Designing a minibinder for a Paenibacillus XRE-family regulator

A tryptophan on one of the target's helices marks this site, with a glutamine and a lysine a turn away. The target is a Paenibacillus transcriptional regulator with an XRE-family helix-turn-helix domain, and the binder has 85 residues. All structures and binding outcomes here are predictions, with no measurements behind them.

Target sequence: MNATPAYLKNTLRSLRVRLGLSQKDAAKMLGISDATLRIWEEDSTKISQKKVWEIERIYYTKQDFIFFGPESAFSEILQRQAVLDKN

Starting binder: LSDLELALIVIEGYIGRIASLAEDIKDAIKKGNKKDFKKYLKDFKRKISILYSYVKENGVDDKKIKKIIKTFRKLYKIWLAALNS

Predicted structure:
Amino acid sequence: MNATPAYLKNTLRSLRVRLGLSQKDAAKMLGISDATLRIWEEDSTKISQKKVWEIERIYYTKQDFIFFGPESAFSEILQRQAVLDKN
Amino acid sequence: LSDLELALIVIEGYIGRIASLAEDIKDAIKKGNKKDFKKYLKDFKRKISILYSYVKENGVDDKKIKKIIKTFRKLYKIWLAALNS
């Protein structure tokens, strides 16, 4: 089983926004506080697997297509890939 | 950040999710929830395979990471035996 390429993944922030959900509404649906969701959107490394399955259901996206980790790291990974493709 | 540094960040993410799943497996065993135990253990094996493949694809040669994967595989074997008992 191979890891999904980064360009096919989305961050938690982007998945929430594409569904038109505020952080408050998404946090309520996920059963967490607004503050917790803000933390997860900045760095999703330590989200429990049970919550990951809830995220899959609520955001209608399989976890293989979700980036888990610091959001800034994902930005760097994508930017680096875009540079390589251009060259 | 270097290619190695970015790969290590992603690897830490996979390790973290596998460790979280290990906690969920322990909880399922404690609660006697065999349905969840079986489901989580299948996903545990799948995630170890993804981590291993990612480490190889990125040429990461790190003894701590190799030991962690070995530990996860050992846990999988132990839990698989428990599930089948």
């Amino acid at each position: 089983m191979n890891a999904t390429p980064a360009y096919l993944k989305n961050t938690l922030r982007s998945l929430r926004v594409r569904l038109g959900l505020s952080q408050k509404d998404a946090a309520k649906m996920l059963g967490i506080s607004d503050a917790t969701l803000r933390i997860w959107e900045e760095d999703s490394t330590k989200i429990s697997q049970k919550k990951v399955w809830e995220i899959e259901r609520i955001y209608y996206t399989k976890q293989d297509f979700i980036f888990f980790g610091p959001e800034s790291a994902f930005s760097e990974i994508l930017q680096r890939q875009a540079v390589l493709d251009k060259n | 950040l270097s290619d190695l540094e970015l790969a290590l960040i992603v690897i830490e993410g996979y390790i973290g999710r596998i460790a979280s799943l290990a906690e969920d497996i322990k909880d399922a065993i404690k609660k006697g929830n065999k349905k969840d135990f079986k489901k989580y253990l299948k996903d545990f094996k799948r995630k170890i395979s993804i981590l291993y493949s990612y480490v190889k694809e990125n040429g990461v040669d790190d003894k701590k990471i190799k030991k962690i994967i070995k530990t996860f595989r050992k846990l999988y074997k132990i839990w698989l035996a428990a599930l089948n008992s």

Each round edits the parent sequence, meaning the best binder so far, and is compared with it.

Round 1. Problem: Binder Asp43 grazes target Gln49 and Trp53, while binder Ile50 packs against target Met1 and Ala3. What follows from changing aspartate 43 to asparagine and isoleucine 50 to leucine? Solution: Computed binding goes down, and the parent stays. The variant has no reliable placement, so either the lost charge or the altered branching could be responsible.

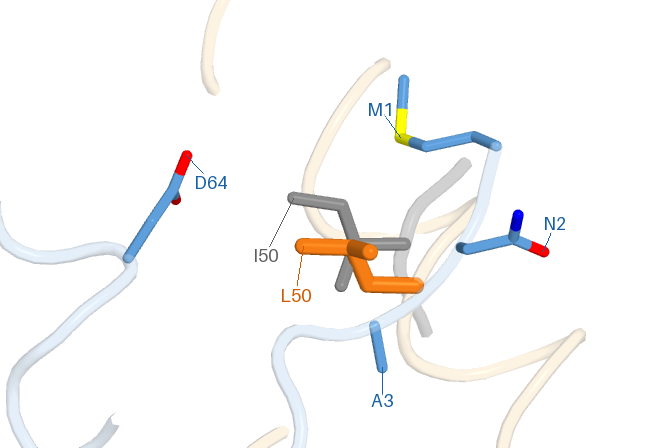
Isoleucine 50 to leucine near target Met1, Ala3 and Asp64, with the old side chain gray, the new one orange and target residues blue. The close-ups each come from a single predicted structure, whose polar contacts are dashed; the discussion ignores those that don't recur across predictions.

Round 2. Problem: Binder Ser20 hydrogen-bonds to the backbone of target Gln49, and binder Asp43 lies at the interface's edge. What about serine 20 to valine with aspartate 43 to glutamate? Solution: Predicted binding is sharply reduced, and both edits are dropped. The binder's position becomes uncertain. Valine lacks serine's hydroxyl, which may contribute.

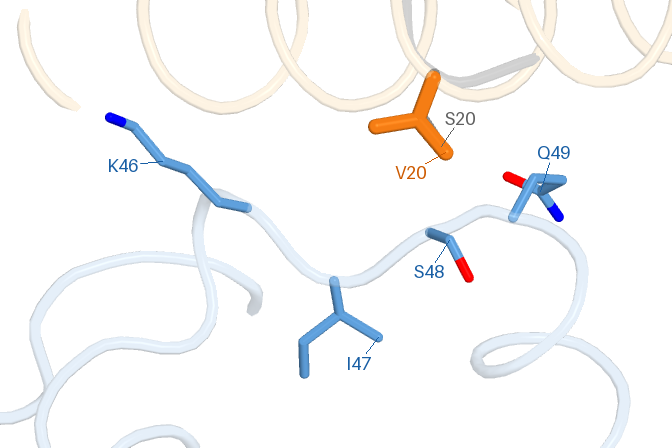
Serine 20 to valine, laid onto the parent's pose, beside target Ile47, Ser48 and Gln49.

Round 3. Problem: Binder Tyr40 rests against target Trp53. How does tyrosine 40 to tryptophan fare? Solution: It is predicted to stabilize the complex and joins the parent sequence. Binder Trp40 keeps the same partner, and its larger ring system probably covers more of that aromatic surface.

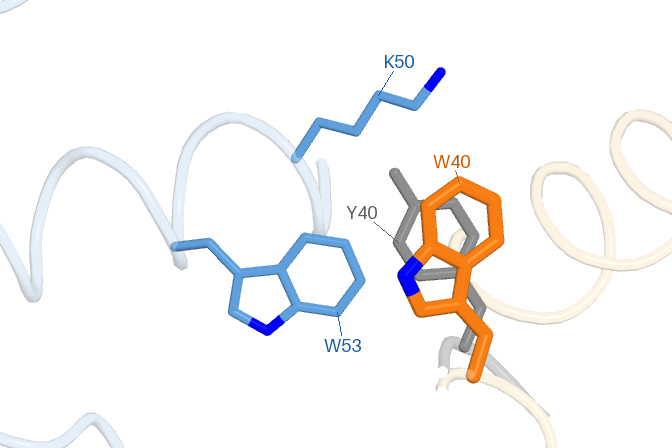
Tyrosine 40 to tryptophan with target Lys50 and Trp53.

Round 4. Problem: Binder Val10 brushes target Phe67 and Ile77, and binder Tyr14 hydrogen-bonds to target Lys9. What do valine 10 to tryptophan and tyrosine 14 to serine do? Solution: The pair is predicted to impair binding severely and is discarded. No dependable pose emerges. Tryptophan may crowd the interface, or serine may fall short of the lysine.

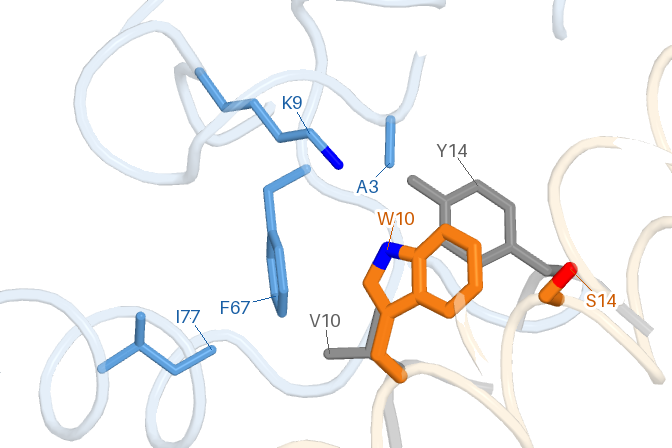
Valine 10 to tryptophan and tyrosine 14 to serine near target Lys9, Phe67 and Ile77.

Round 5. Problem: Binder Leu1 makes a backbone hydrogen bond to target Arg80, while binder Lys39 and Glu57 have no lasting contacts. What comes of leucine 1 to methionine, lysine 39 to leucine and glutamate 57 to glutamine? Solution: Computed binding goes up, and all three carry forward. The binder's new Met1 packs against target Ala73 and Glu76, with a backbone hydrogen bond to the latter, while the other two stay out of contact. Binder Arg17 gains bonds to the backbone of target Thr45 and Ile47, though binder Ser49 loses its bond to target Met1. Flexible methionine may fit the target helix better, but no edit is tested alone.

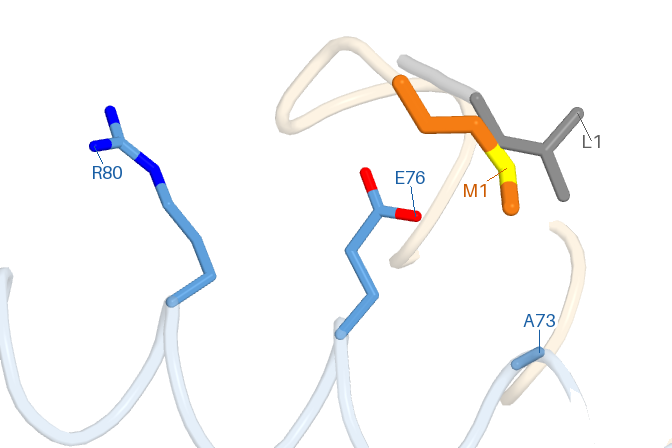
Leucine 1 to methionine with target Ala73, Glu76 and Arg80.

Round 6. Problem: In this parent, binder Ser20 still bonds to the backbone of target Gln49, and binder Asp43 grazes Gln49 and Trp53. How do serine 20 to valine and aspartate 43 to glutamate fare here? Solution: Predicted binding is reduced, so the parent stands. Binder Val20 only skims target residues 45 to 48, and binder Glu43 skims target Gln49 and Gln63. Exposed backbone probably favors a small polar neighbor over valine.

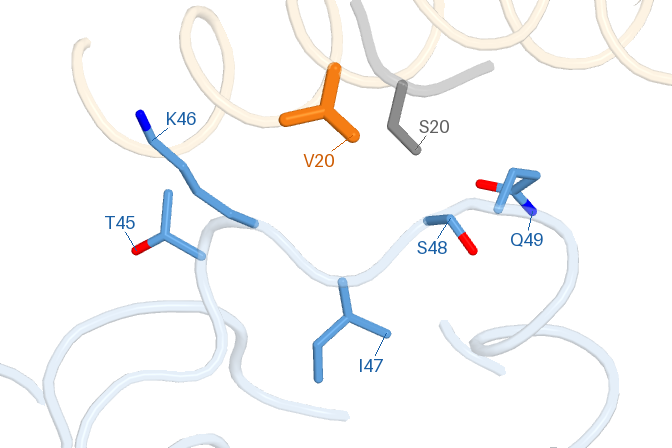
Serine 20 to valine along target Thr45 through Gln49.

Round 7. Problem: Binder Arg17 hydrogen-bonds to target Gln49 and the backbone of Thr45 and Ile47, and packs against Phe68. What is the effect of arginine 17 to tyrosine? Solution: The variant is expected to be a much weaker binder and is set aside. It finds no convincing position. A rigid ring probably cannot replace arginine's long reach and multiple hydrogen-bond donors.

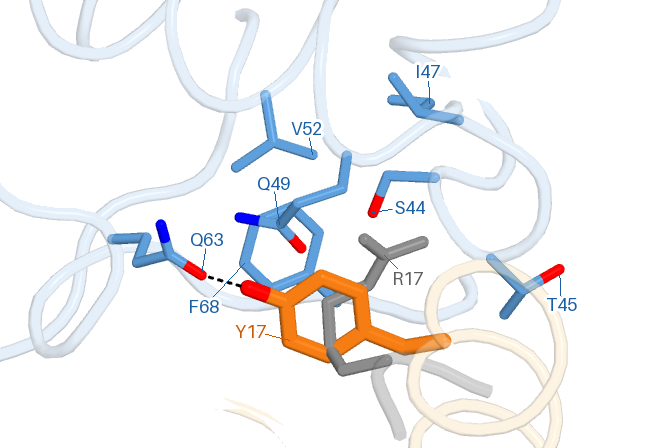
Arginine 17 to tyrosine among target Thr45, Ile47, Gln49 and Phe68.

Round 8. Problem: Binder Asp27 forms a salt bridge with target Lys50. What happens with aspartate 27 to tyrosine? Solution: Computed binding goes down, and aspartate stays. Tyrosine makes no persistent contact. Binder Lys31 no longer sits close to the like-charged target Lys50, but this apparently fails to offset the lost bridge.

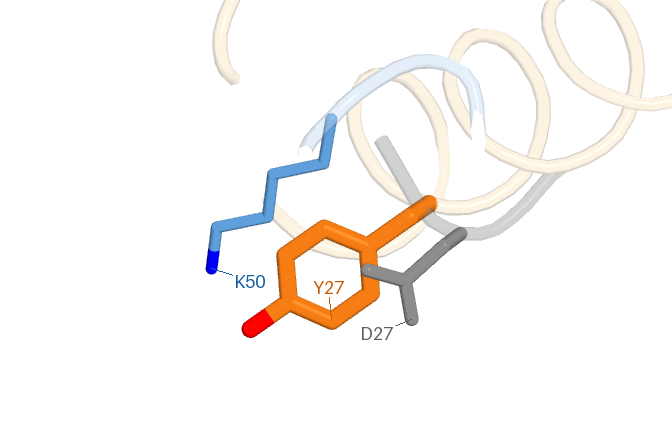
Aspartate 27 to tyrosine beside target Lys50.

Round 9. Problem: Binder Asp3 packs and forms a salt bridge with target Arg80, while binder Arg17 holds the target loop around Ile47. What results from aspartate 3 to glutamine and arginine 17 to alanine? Solution: They are predicted to destabilize the complex greatly, and neither is kept. The pose is unresolved. Losing Arg17 may suffice, as round 7 suggests, so the cost at position 3 is unknown.

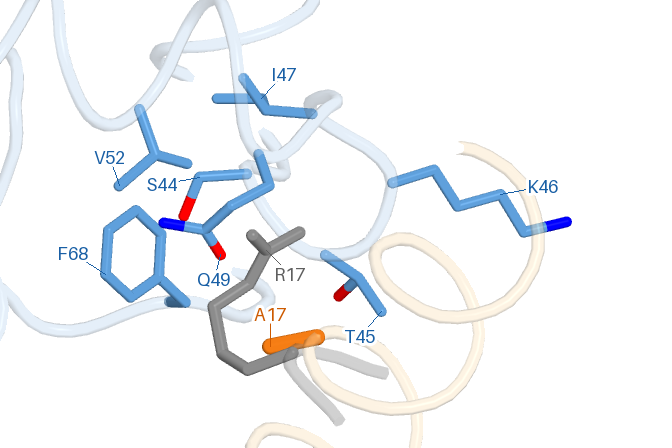
Arginine 17 to alanine near target Thr45, Ile47, Gln49 and Phe68.

Round 10. Problem: Binder Arg46 packs against target Met1 and forms a salt bridge with Asp64. How does arginine 46 to glutamine compare? Solution: Predicted binding is greatly reduced, and the edit is dropped. Glutamine still touches target Met1 but loses the bridge, suggesting that positive charge matters here.

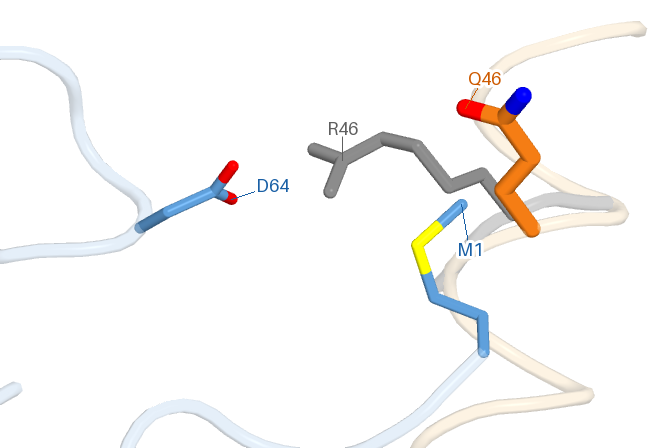
Arginine 46 to glutamine with target Met1 and Asp64.

Round 11. Problem: Binder Leu21 lies against target Gln49 and Trp53, and binder Tyr54 against target Ala3. What about leucine 21 to histidine with tyrosine 54 to aspartate? Solution: Computed binding goes down steeply, leaving the parent in place. No trustworthy arrangement appears. Both edits make packing residues more polar, and either could be costly.

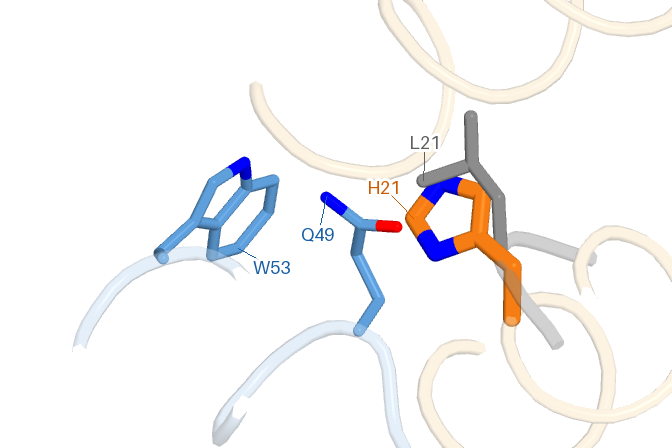
Leucine 21 to histidine beside target Gln49 and Trp53.

Round 12. Problem: Binder Asp3, Arg17 and Tyr54 meet target Arg80, the Ile47 loop and Ala3, respectively. What do aspartate 3 to valine, arginine 17 to leucine and tyrosine 54 to phenylalanine do? Solution: A far weaker binder is expected, and none is retained. Its placement is unclear. Leucine's side chain cannot supply arginine's hydrogen bonds, a likely cause, though the Arg80 salt bridge is also forfeited.

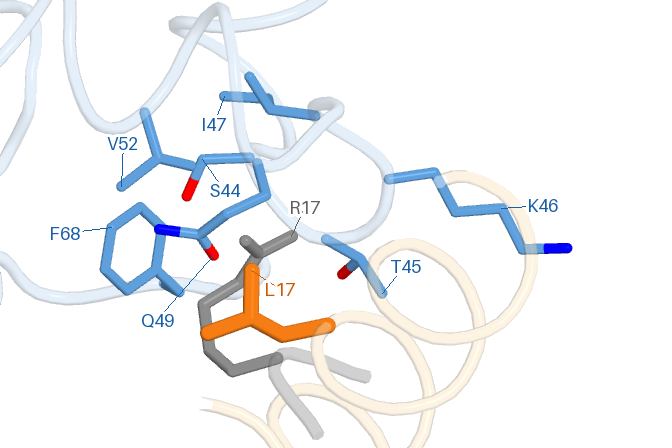
Arginine 17 to leucine among target Thr45, Ile47, Gln49 and Phe68.

Round 13. Problem: Binder Arg17 bonds to the target's Ile47 loop, and binder Arg46 pairs with target Asp64. What follows from arginine 17 to valine and arginine 46 to leucine? Solution: The edits are predicted to impair binding heavily and are discarded. The model cannot settle on a pose. Each removes an arginine whose replacement alone proves costly in rounds 7 and 10.

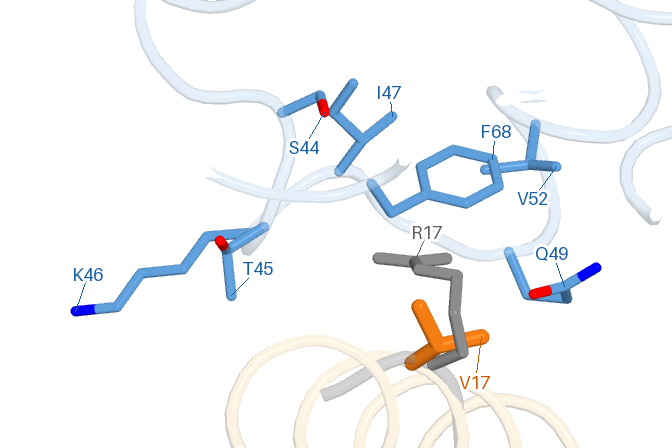
Arginine 17 to valine, laid onto the parent's pose, near target Ile47, Gln49 and Phe68.

Round 14. Problem: Binder Asp24 touches target Lys50 and bonds to its backbone, while binder Arg46 bridges to target Asp64. How do aspartate 24 to asparagine and arginine 46 to histidine fare? Solution: Predicted binding is reduced, and the parent remains. Binder Asn24 only brushes target Gln49, Lys50 and Trp53. Binder His46 contacts target Met1 and Asp64, but a hydrogen bond replaces the salt bridge. Weaker charge pairing at either position may be the reason.

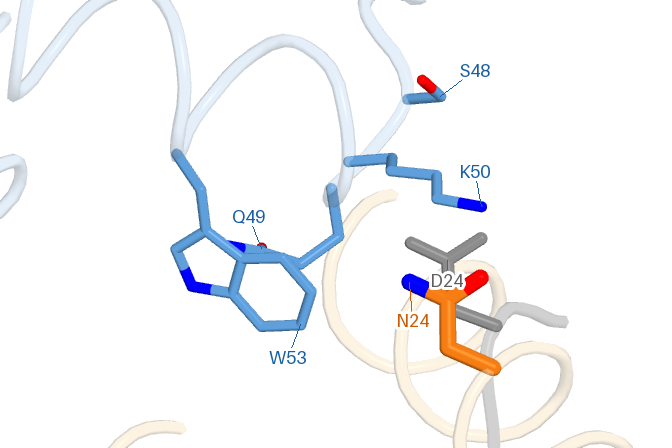
Aspartate 24 to asparagine near target Gln49, Lys50 and Trp53.

Round 15. Problem: Binder Leu21 packs with target Gln49 and Trp53, binder Lys47 hydrogen-bonds to target Gln63, and binder Ile50 covers target Met1 and Ala3. What comes of leucine 21 to asparagine, lysine 47 to serine and isoleucine 50 to alanine? Solution: Computed binding goes down by a wide margin, and all are dropped. The complex is poorly defined, plausibly because hydrophobic packing and polar reach are lost together.

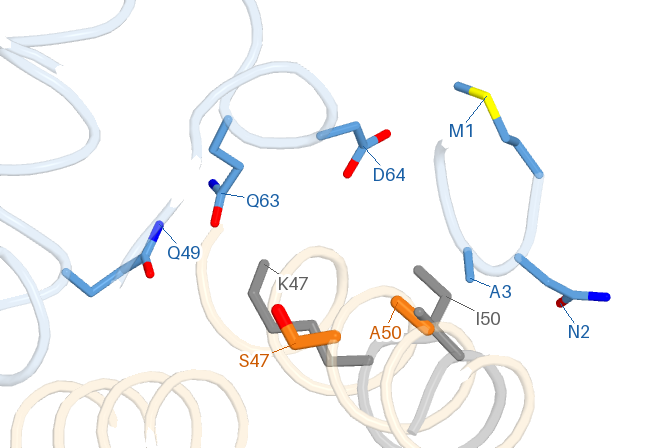
Isoleucine 50 to alanine and lysine 47 to serine near target Met1, Ala3 and Gln63.

Round 16. Problem: Binder Asp24 meets target Lys50, and binder Arg46 meets target Met1 and Asp64. What happens with aspartate 24 to glutamate and arginine 46 to lysine? Solution: Predicted binding is greatly improved, and both enter the parent sequence. Binder Glu24 packs against target Gln49, Lys50 and Trp53 and forms a salt bridge with Lys50, while binder Lys46 preserves arginine's contacts. Binder Ser20 loses its hydrogen bond. Glutamate's extra reach is a plausible explanation, but the two edits are not separated.

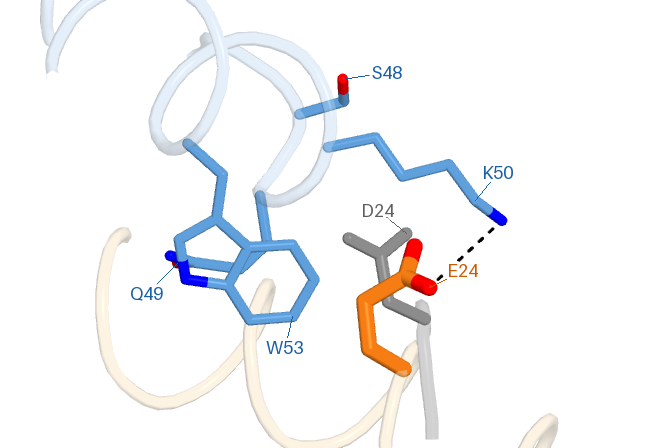
Aspartate 24 to glutamate with target Gln49, Lys50 and Trp53.

Round 17. Problem: Binder Ser20 now packs against target Gln49, while binder Ala7 and Asp43 lack stable contacts. What about alanine 7 to lysine, serine 20 to valine and aspartate 43 to glutamate? Solution: The set is predicted to destabilize the complex and is not kept. Binder Val20 meets target Lys46, binder Glu43 reaches target Trp53, and binder Lys7 stays free. Binder Leu21 and Glu24 both lose their packing on Trp53, which may outweigh the additions.

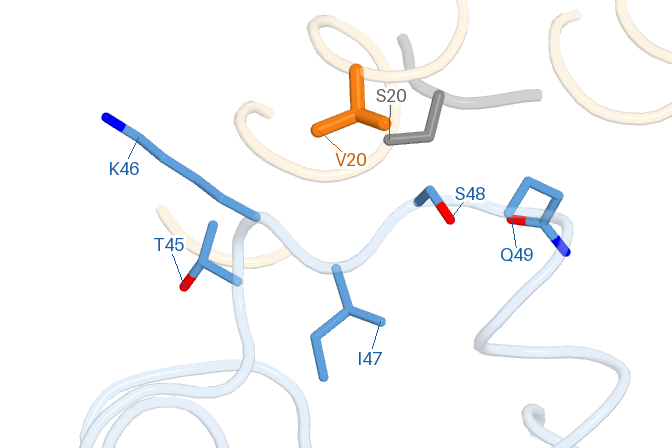
Serine 20 to valine beside target Lys46, Ile47 and Gln49.

Round 18. Problem: Binder Lys47 hydrogen-bonds to target Gln63, while binder Ala7 and Asp43 have no regular partner. What do alanine 7 to lysine, aspartate 43 to glutamate and lysine 47 to glycine do? Solution: The variant is expected to be a weaker binder, so the parent holds. None of the new residues keeps a target contact. Glycine gives up the hydrogen bond and may also loosen the binder's helix.

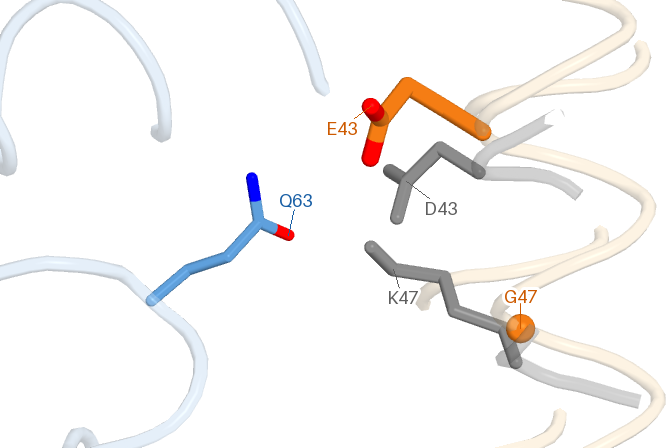
Lysine 47 to glycine and aspartate 43 to glutamate with target Gln63.

Round 19. Problem: Neither binder Glu23 nor Asp43 consistently touches the target. How do glutamate 23 to lysine and aspartate 43 to glutamate compare? Solution: Predicted binding is essentially unchanged, and the parent is retained. Both residues remain out of contact. This hints that Glu43's companion edits account for the losses in rounds 17 and 18.

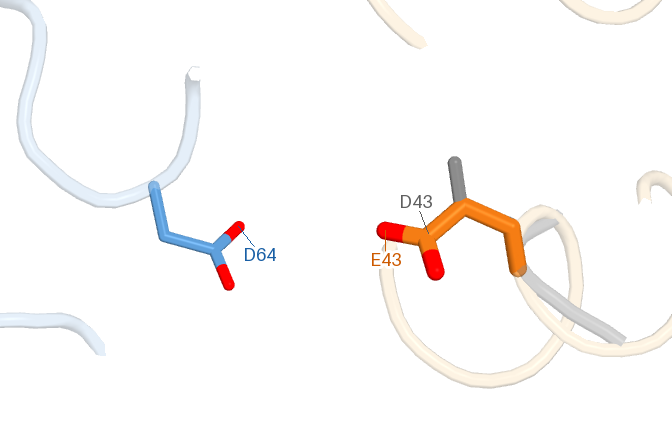
Aspartate 43 to glutamate near target Asp64.

The best design comes from round 16 and also carries the edits of rounds 3 and 5. It is predicted to bind far better than the start, with a confidently modelled interface.

Final binder: MSDLELALIVIEGYIGRIASLAEEIKDAIKKGNKKDFKLWLKDFKKKISILYSYVKQNGVDDKKIKKIIKTFRKLYKIWLAALNS

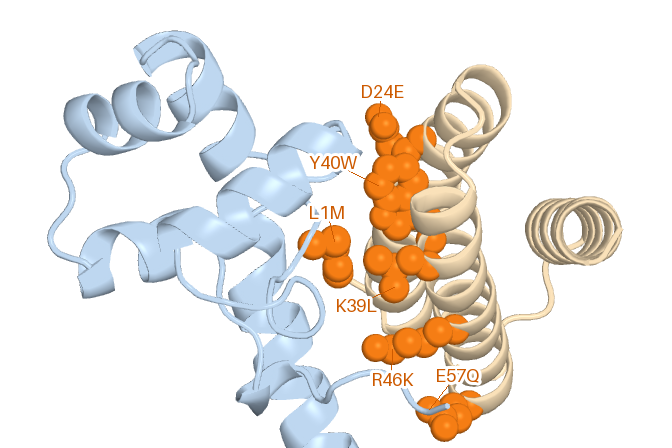
The final complex, with the target pale blue, the binder pale orange and side chains that differ from the start as orange spheres.

The predictions favor arginine at binder position 17, bonding to target Gln49 and the Ile47 backbone and lying against Phe68. They favor a positive side chain at 46 facing target Asp64, and acids at 24 and 27 near target Lys50, with glutamate at 24, although the bridge from 27 is not a steady final contact. Around target Trp53, they prefer tryptophan at 40 alongside leucine at 21.

Less directly supported are binder Ser20 beside target Gln49, binder Lys47 at target Gln63, and binder Ile50 over the target's N-terminus. Binder Met1, Asp3, Leu6, Ile9 and Val10 line the target from Pro70 to Arg80, supplying hydrophobic packing and a salt bridge. The predictions argue against replacing Arg17, neutralizing position 46 or putting tyrosine at 27 and, more tentatively, against valine at 20 or polar residues at 21.